# Interface mutations in a nanobody designed against Cystatin-B

The target is Cystatin-B, with the sequence: MVKNKAEELAGKNFDEFTAVEFRSQVVAGMNYLIKVRVGGEEYVHLLVFQPLPYEGKPPVLIRIQTSKHRDDDLVPF

The starting nanobody, numbered sequentially along its chain, is: QVQLVETGGGLVQAGGSLRLSCAASGRGVSRYLMAWFRQAPGTEREFVALIFPGGFPFYADSVKGRFVISRDNDKNMAYLQMNSLKSEDTAIYYCGAISAGGRGTVDSDSDIDYWGQGTQVTVSS

All structures and binding effects described here are computed predictions, not experimental measurements.

## Trial 1: F56L and I98F

Introducing F56L and I98F into the nanobody is predicted to be deleterious, so the starting design remains the current lead. In CDR2, F56 lies against target V2, Y32, I34, V48 and P59, while I98 in CDR3 meets target F22. The mutant cannot be placed reliably on the target, and the effect of shrinking one hydrophobic side chain cannot be separated from that of enlarging the other.

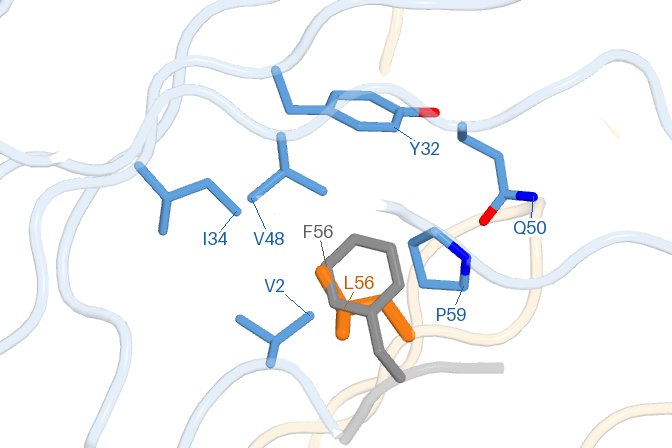
Binder mutation F56L, with the old side chain in gray, the new one in orange, and target V2, Y32, I34, V48, Q50 and P59 in blue. Here and below, any dashes link polar atoms that lie close in one sampled model; some don't hold up in repeat predictions, and the text doesn't count them.

## Trial 2: G101H

G101H is predicted to be neutral and is not retained. The backbone of this CDR3 glycine hydrogen-bonds to target S24, whereas histidine rests against target M30 instead. The two interactions may be of roughly equal worth.

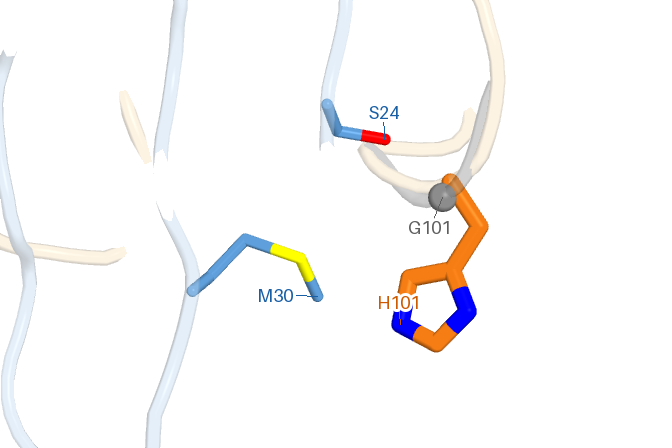
Binder mutation G101H beside target S24 and M30.

## Trial 3: V106A

The prediction for V106A is strongly deleterious. V106, in CDR3, packs against A19, V20 and F22 of a target strand and forms a main-chain hydrogen bond with V20. No dependable complex emerges for the alanine variant, whose single methyl group is probably too small to cover this nonpolar surface.

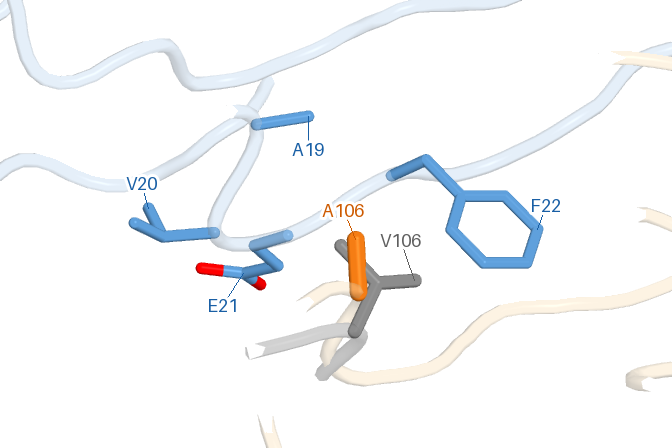
Binder mutation V106A with target A19, V20, E21 and F22.

## Trial 4: L33F

L33F, in CDR1, is predicted to be strongly deleterious. The leucine sits against the ring of target F22, and with phenylalanine in its place the binding arrangement becomes uncertain. Aromatic rings can pair favorably, but binder F52, I98 and V106 also gather around F22 and may leave too little room for another.

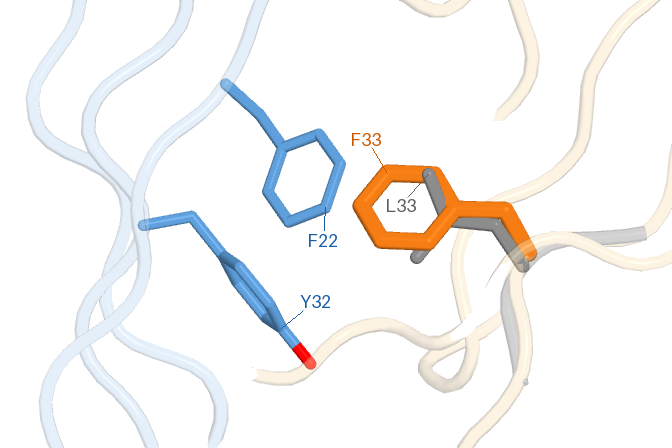
Binder mutation L33F near target F22 and Y32.

## Trial 5: L33V

A strongly deleterious effect is predicted for L33V. Valine keeps the aliphatic character of the leucine that contacts target F22, but it is shorter and may fail to reach the ring, although the modelled complex is too uncertain to confirm this. Together with L33F, the result suggests a narrow size tolerance at binder position 33.

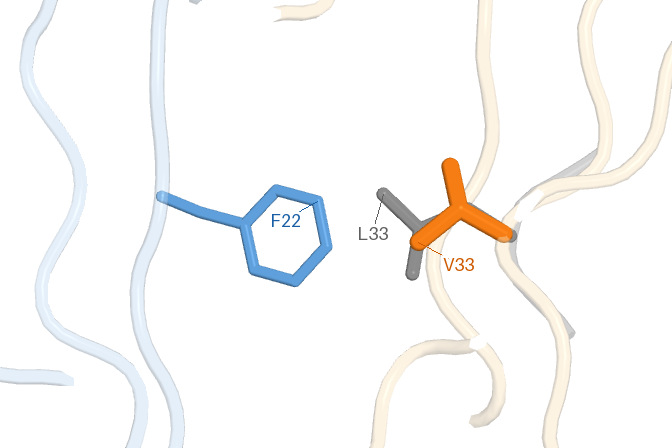
Binder mutation L33V next to target F22.

## Trial 6: P53D and G102T

Together, P53D and G102T are predicted to be strongly deleterious. Binder P53 only grazes target Y32, while the backbone of binder G102 hydrogen-bonds to target S24. The model finds no convincing placement for the mutant. Proline restricts a backbone and glycine permits unusual angles, so either replacement could reshape its loop.

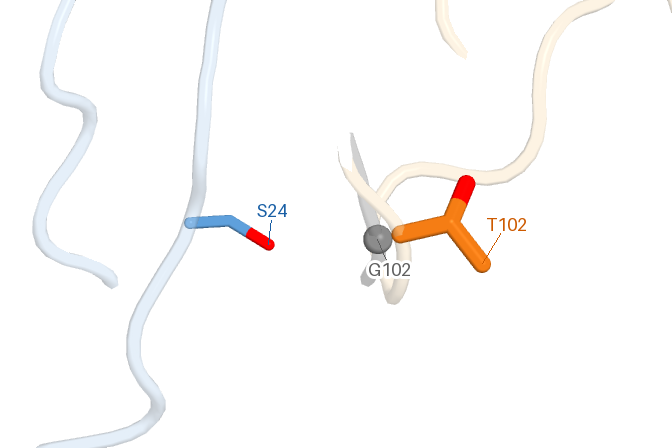
Binder mutation G102T with target S24.

## Trial 7: F58Y and D107E

The combination of F58Y and D107E is predicted to be strongly deleterious. Binder F58 occupies a hydrophobic patch made of target F17, A19, I34 and V36, and binder D107 contacts target V20 while forming a salt bridge with target R37. The mutant's contacts cannot be assigned with confidence. Both changes are chemically conservative, yet a hydroxyl could be costly to bury, and a longer acid could misalign the salt bridge.

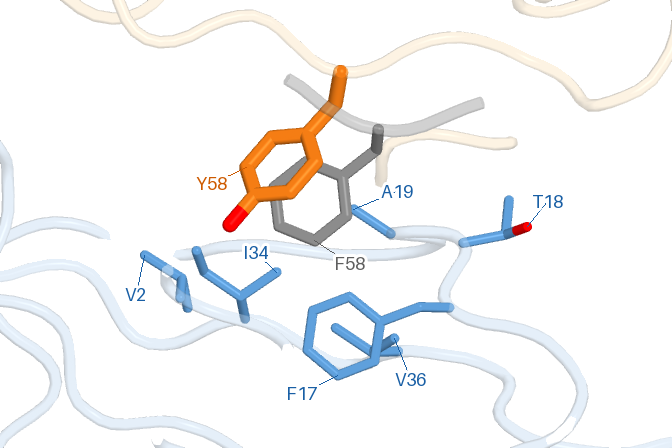
Binder mutation F58Y among target V2, F17, T18, A19, I34 and V36.

## Trial 8: V106L

V106L is predicted to be beneficial, and the mutant becomes the current lead. Leucine preserves valine's packing against target A19, V20 and F22, keeps the main-chain hydrogen bond to V20, and also reaches target E21. The order of alanine, valine and leucine suggests that fuller nonpolar coverage of this strand improves predicted binding. Even a glutamate offers methylene groups for such packing.

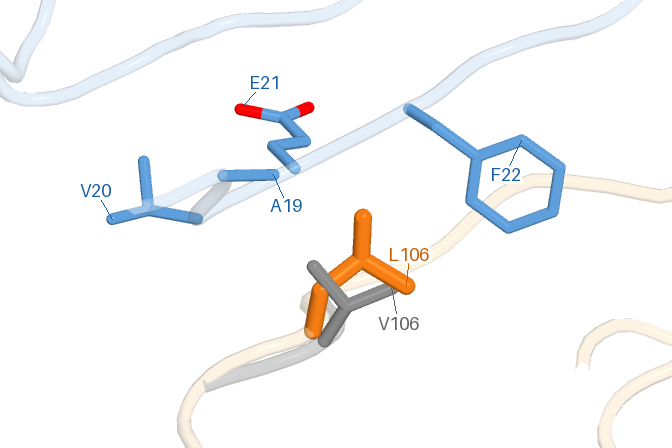
Binder mutation V106L along target A19, V20, E21 and F22.

## Trial 9: F56V and G101H

Pairing F56V with G101H is predicted to be beneficial, and both join V106L in the current lead. V56 keeps contact with target V2 and P59 but gives up Y32, I34 and V48, while H101 again trades the hydrogen bond to target S24 for packing against M30. Elsewhere, binder P53 settles against target Y32, and the backbone of binder G54 gains a hydrogen bond to target Q50.

A smaller residue at position 56 may let CDR2 approach more closely. The earlier neutrality of G101H points toward F56V, but valine is not tested alone, and the mutations may cooperate.

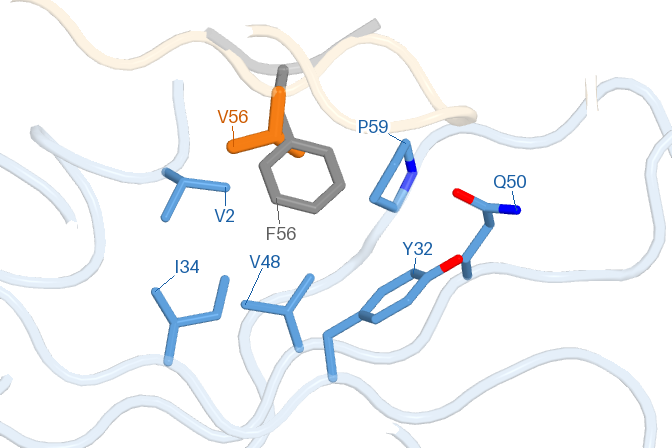
Binder mutation F56V with target V2, Y32, I34, V48, Q50 and P59.

## Trial 10: L33I and T105K

A beneficial effect is predicted for L33I with T105K, and both are carried forward. Isoleucine contacts target F22 as leucine does, and lysine, like threonine, only brushes target V20 and E21. Binder F58 loses its contact with target V36. These contacts do not explain the gain, though isoleucine preserves the side-chain volume that position 33 appears to need.

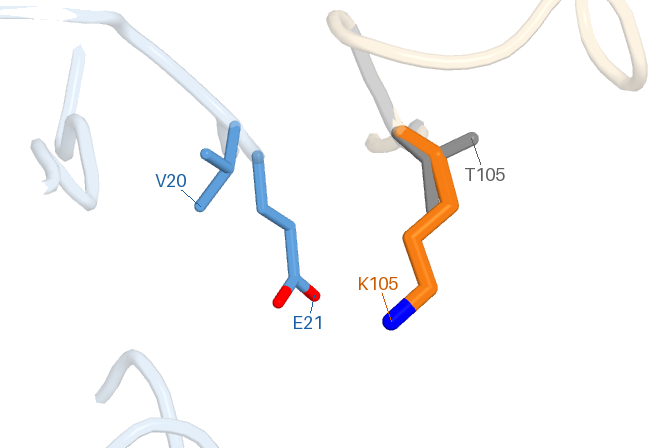
Binder mutation T105K near target V20 and E21.

## Trial 11: P53Y and F58Y

P53Y combined with F58Y is predicted to be strongly deleterious. In the current lead, binder P53 lightly touches target Y32 and Q50, and binder F58 lies on target F17, A19 and I34. The mutant has no trustworthy modelled orientation. A bulky ring replacing proline could disturb CDR2, and the added hydroxyl at position 58 again faces nonpolar surroundings.

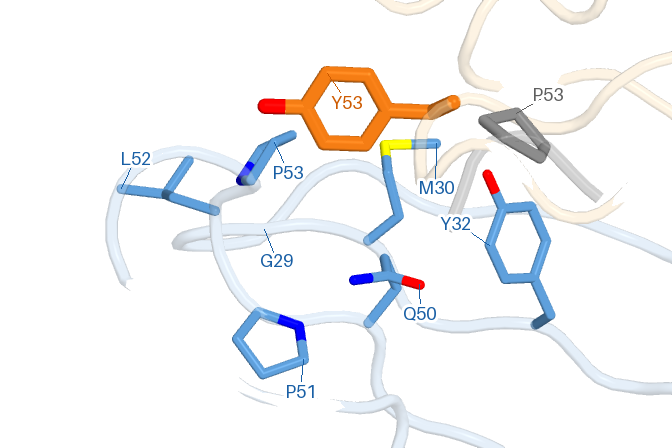
Binder mutation P53Y with nearby target residues, including M30, Y32 and Q50.

## Trial 12: D107V

On its own, D107V is predicted to be deleterious. In the current lead, the aspartate packs against target V20 and forms salt bridges with target R37 and R70. Valine makes only glancing contact with target T18, A19 and V20, and the backbone hydrogen bond from binder Y59 to T18 also disappears. The likely cost is the removal of a negative charge that complements the arginines.

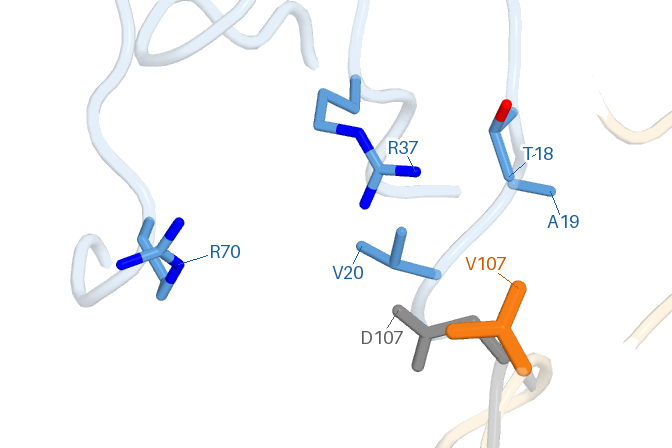
Binder mutation D107V with target T18, A19, V20, R37 and R70.

## Trial 13: F52I and L106I

For F52I with L106I, the prediction is strongly deleterious. Binder F52 spans target F22, Y32 and I34, whereas isoleucine reaches only Y32. I106 keeps the same partners as leucine. The hydrogen bonds from binder Y59 and K64 to target T18 and D15, respectively, are lost, as is the salt bridge from binder D107 to target R37.

New packing of binder F58 on target V2 and of binder I98 on target F22 apparently does not compensate. Losing the broad ring is a plausible cause, but the altered branching at position 106 may also matter.

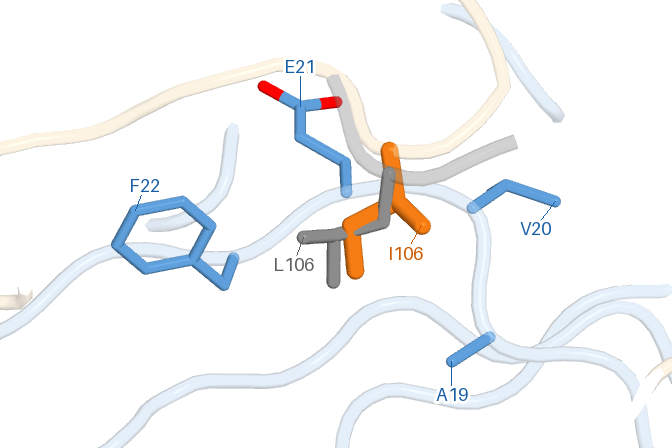
Binder mutation L106I beside target A19, V20, E21 and F22.

## Trial 14: H101N and L106V

H101N and the reversion L106V are jointly predicted to be deleterious. Asparagine gives up histidine's packing against target M30 and merely skims target S24 and V26. Valine no longer reaches target E21. Binder F58 regains target V36, but binder D107 loses its salt bridge to target R37. The result agrees with the preference for leucine in trial 8, leaving the contribution of H101N unresolved.

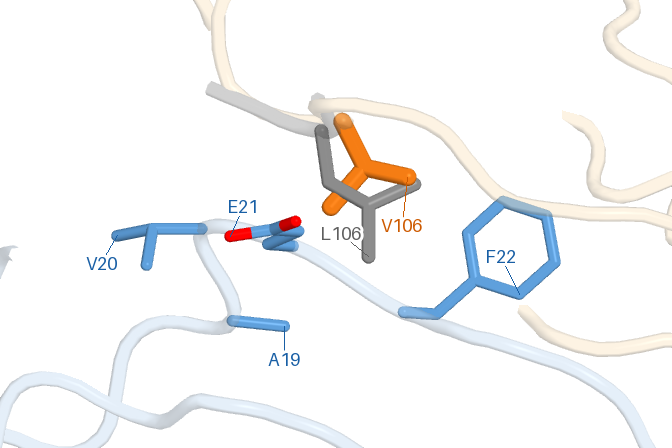
Binder mutation L106V with target A19, V20, E21 and F22.

## Trial 15: V56T and F58Y

V56T together with F58Y is predicted to be strongly deleterious. Threonine retains valine's contact with target V2 but not with P59, and the hydrogen bond from binder G54 to target Q50 is lost. Tyrosine touches the same target residues as phenylalanine, namely F17, A19 and I34.

Each mutation brings a hydroxyl to a nonpolar surface, where shedding water without gaining a hydrogen bond is probably costly. Every variant containing F58Y fares poorly, although none isolates it.

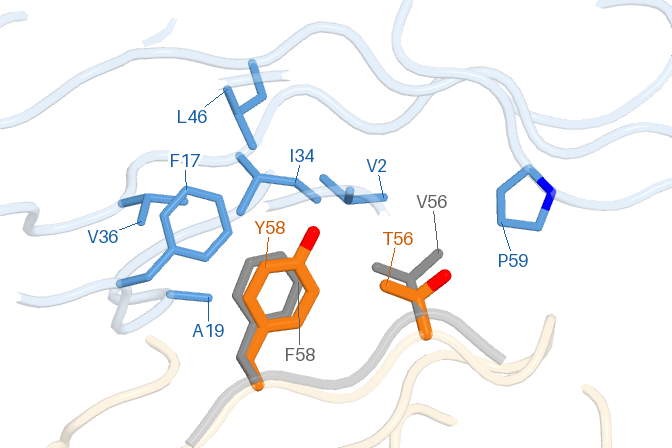
Binder mutations V56T and F58Y among target V2, F17, A19, I34, V36, L46 and P59.

## Trial 16: G104A and L106H

The predicted effect of G104A plus L106H is strongly deleterious. Binder G104 and L106 form main-chain hydrogen bonds with target F22 and V20, respectively, and the leucine side chain covers target A19 through F22. The model cannot settle on a complex for the mutant. An added methyl group might hinder the close backbone pairing, and a polar imidazole may substitute poorly for leucine.

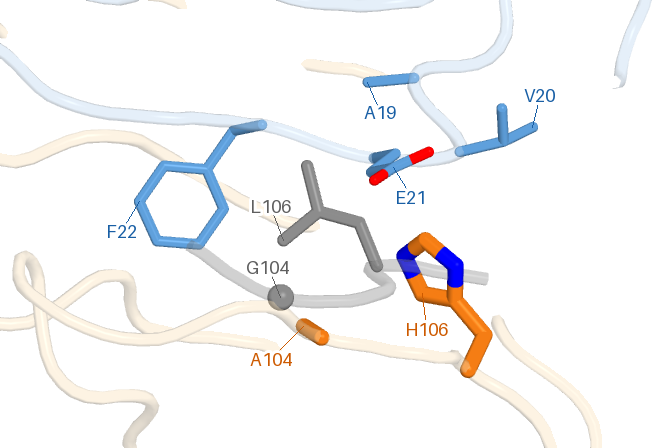
Binder mutations G104A and L106H, superimposed on the current lead's pose, with target A19, V20, E21 and F22.

## Trial 17: Y59L and L106T

Making both Y59L and L106T is predicted to be strongly deleterious. Binder position 59 loses its backbone hydrogen bond to target T18, leaving only faint contact with target F17 and T18. T106 keeps the main-chain bond to target V20 and adds hydrogen bonds to the backbone of A19, V20 and E21, but no longer packs against E21. Binder F58 regains target V36.

The added hydrogen bonds may do little more than replace bonds to water, while either the reduced packing or the change at position 59 could account for the decline.

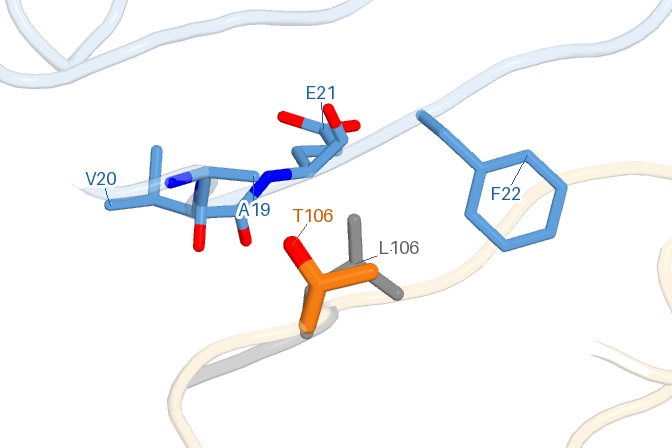
Binder mutation L106T along target A19, V20, E21 and F22.

## Trial 18: I33L and L106I

I33L with L106I is predicted to be strongly deleterious. Both are exchanges between isomers, and both keep their target partners: F22 for position 33, and A19 through F22 for position 106. Binder I98 gains contact with target F22, while binder D107 loses its salt bridge to target R37.

These modest changes hardly explain so large an effect. The same salt bridge is lost in trials 13 and 14, but it coexists with V106 in the starting design and with T106 in trial 17, so branching near the backbone is not a sufficient explanation.

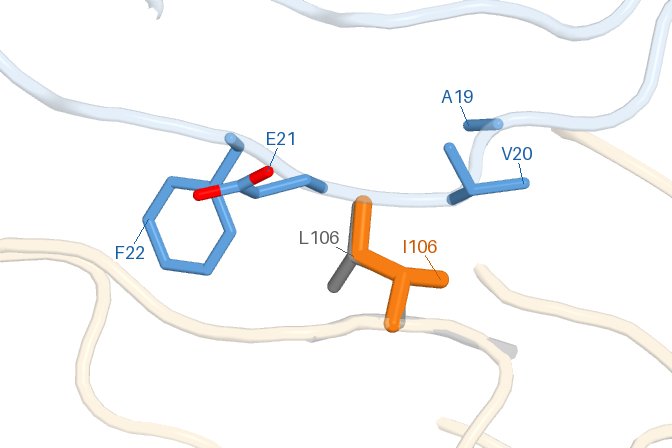
Binder mutation L106I with target A19, V20, E21 and F22.

## What the predictions favor against Cystatin-B

The best design is the one from trial 10, carrying L33I, F56V, G101H, T105K and V106L. It is predicted to be far better than the starting nanobody, and its interface is modelled with confidence.

Its sequence is: QVQLVETGGGLVQAGGSLRLSCAASGRGVSRYIMAWFRQAPGTEREFVALIFPGGVPFYADSVKGRFVISRDNDKNMAYLQMNSLKSEDTAIYYCGAISAHGRGKLDSDSDIDYWGQGTQVTVSS

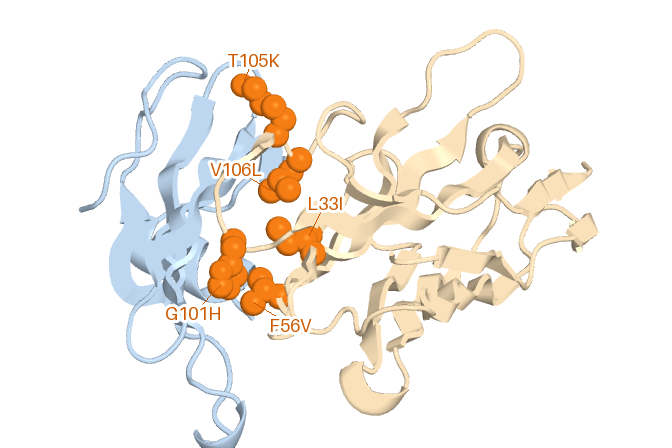
The whole final complex, with the target in pale blue, the binder in pale orange and the side chains that differ from the start as orange spheres.

The predictions favor a binder whose CDR3 backbone pairs with the target strand, through G102, G104 and L106 bonding to target S24, F22 and V20. Leucine is the preferred side chain among those tried at position 106. Complementary charges flank this pairing, with binder D107 facing target R37 and R70, and binder R103, which is never varied, facing target E21 and D73. Histidine at position 101 and lysine at 105 are accommodated, without evidence that either helps alone.

The neighboring hydrophobic surface appears to need closely fitted nonpolar residues. The favored binder places isoleucine at 33 against target F22, phenylalanine at 52 across target F22, Y32 and I34, and phenylalanine at 58 on target F17, A19 and I34. A compact valine at 56 meets target V2 and P59, while the backbones of binder G54 and Y59 bond to target Q50 and T18.

Single mutations argue against alanine at binder position 106, phenylalanine or valine at 33, and valine in place of the acid at 107. With less certainty, paired mutations argue against hydroxyl groups at 56 and 58, isoleucine or polar residues at 106, and replacement of binder F52, P53, Y59, G102 or G104.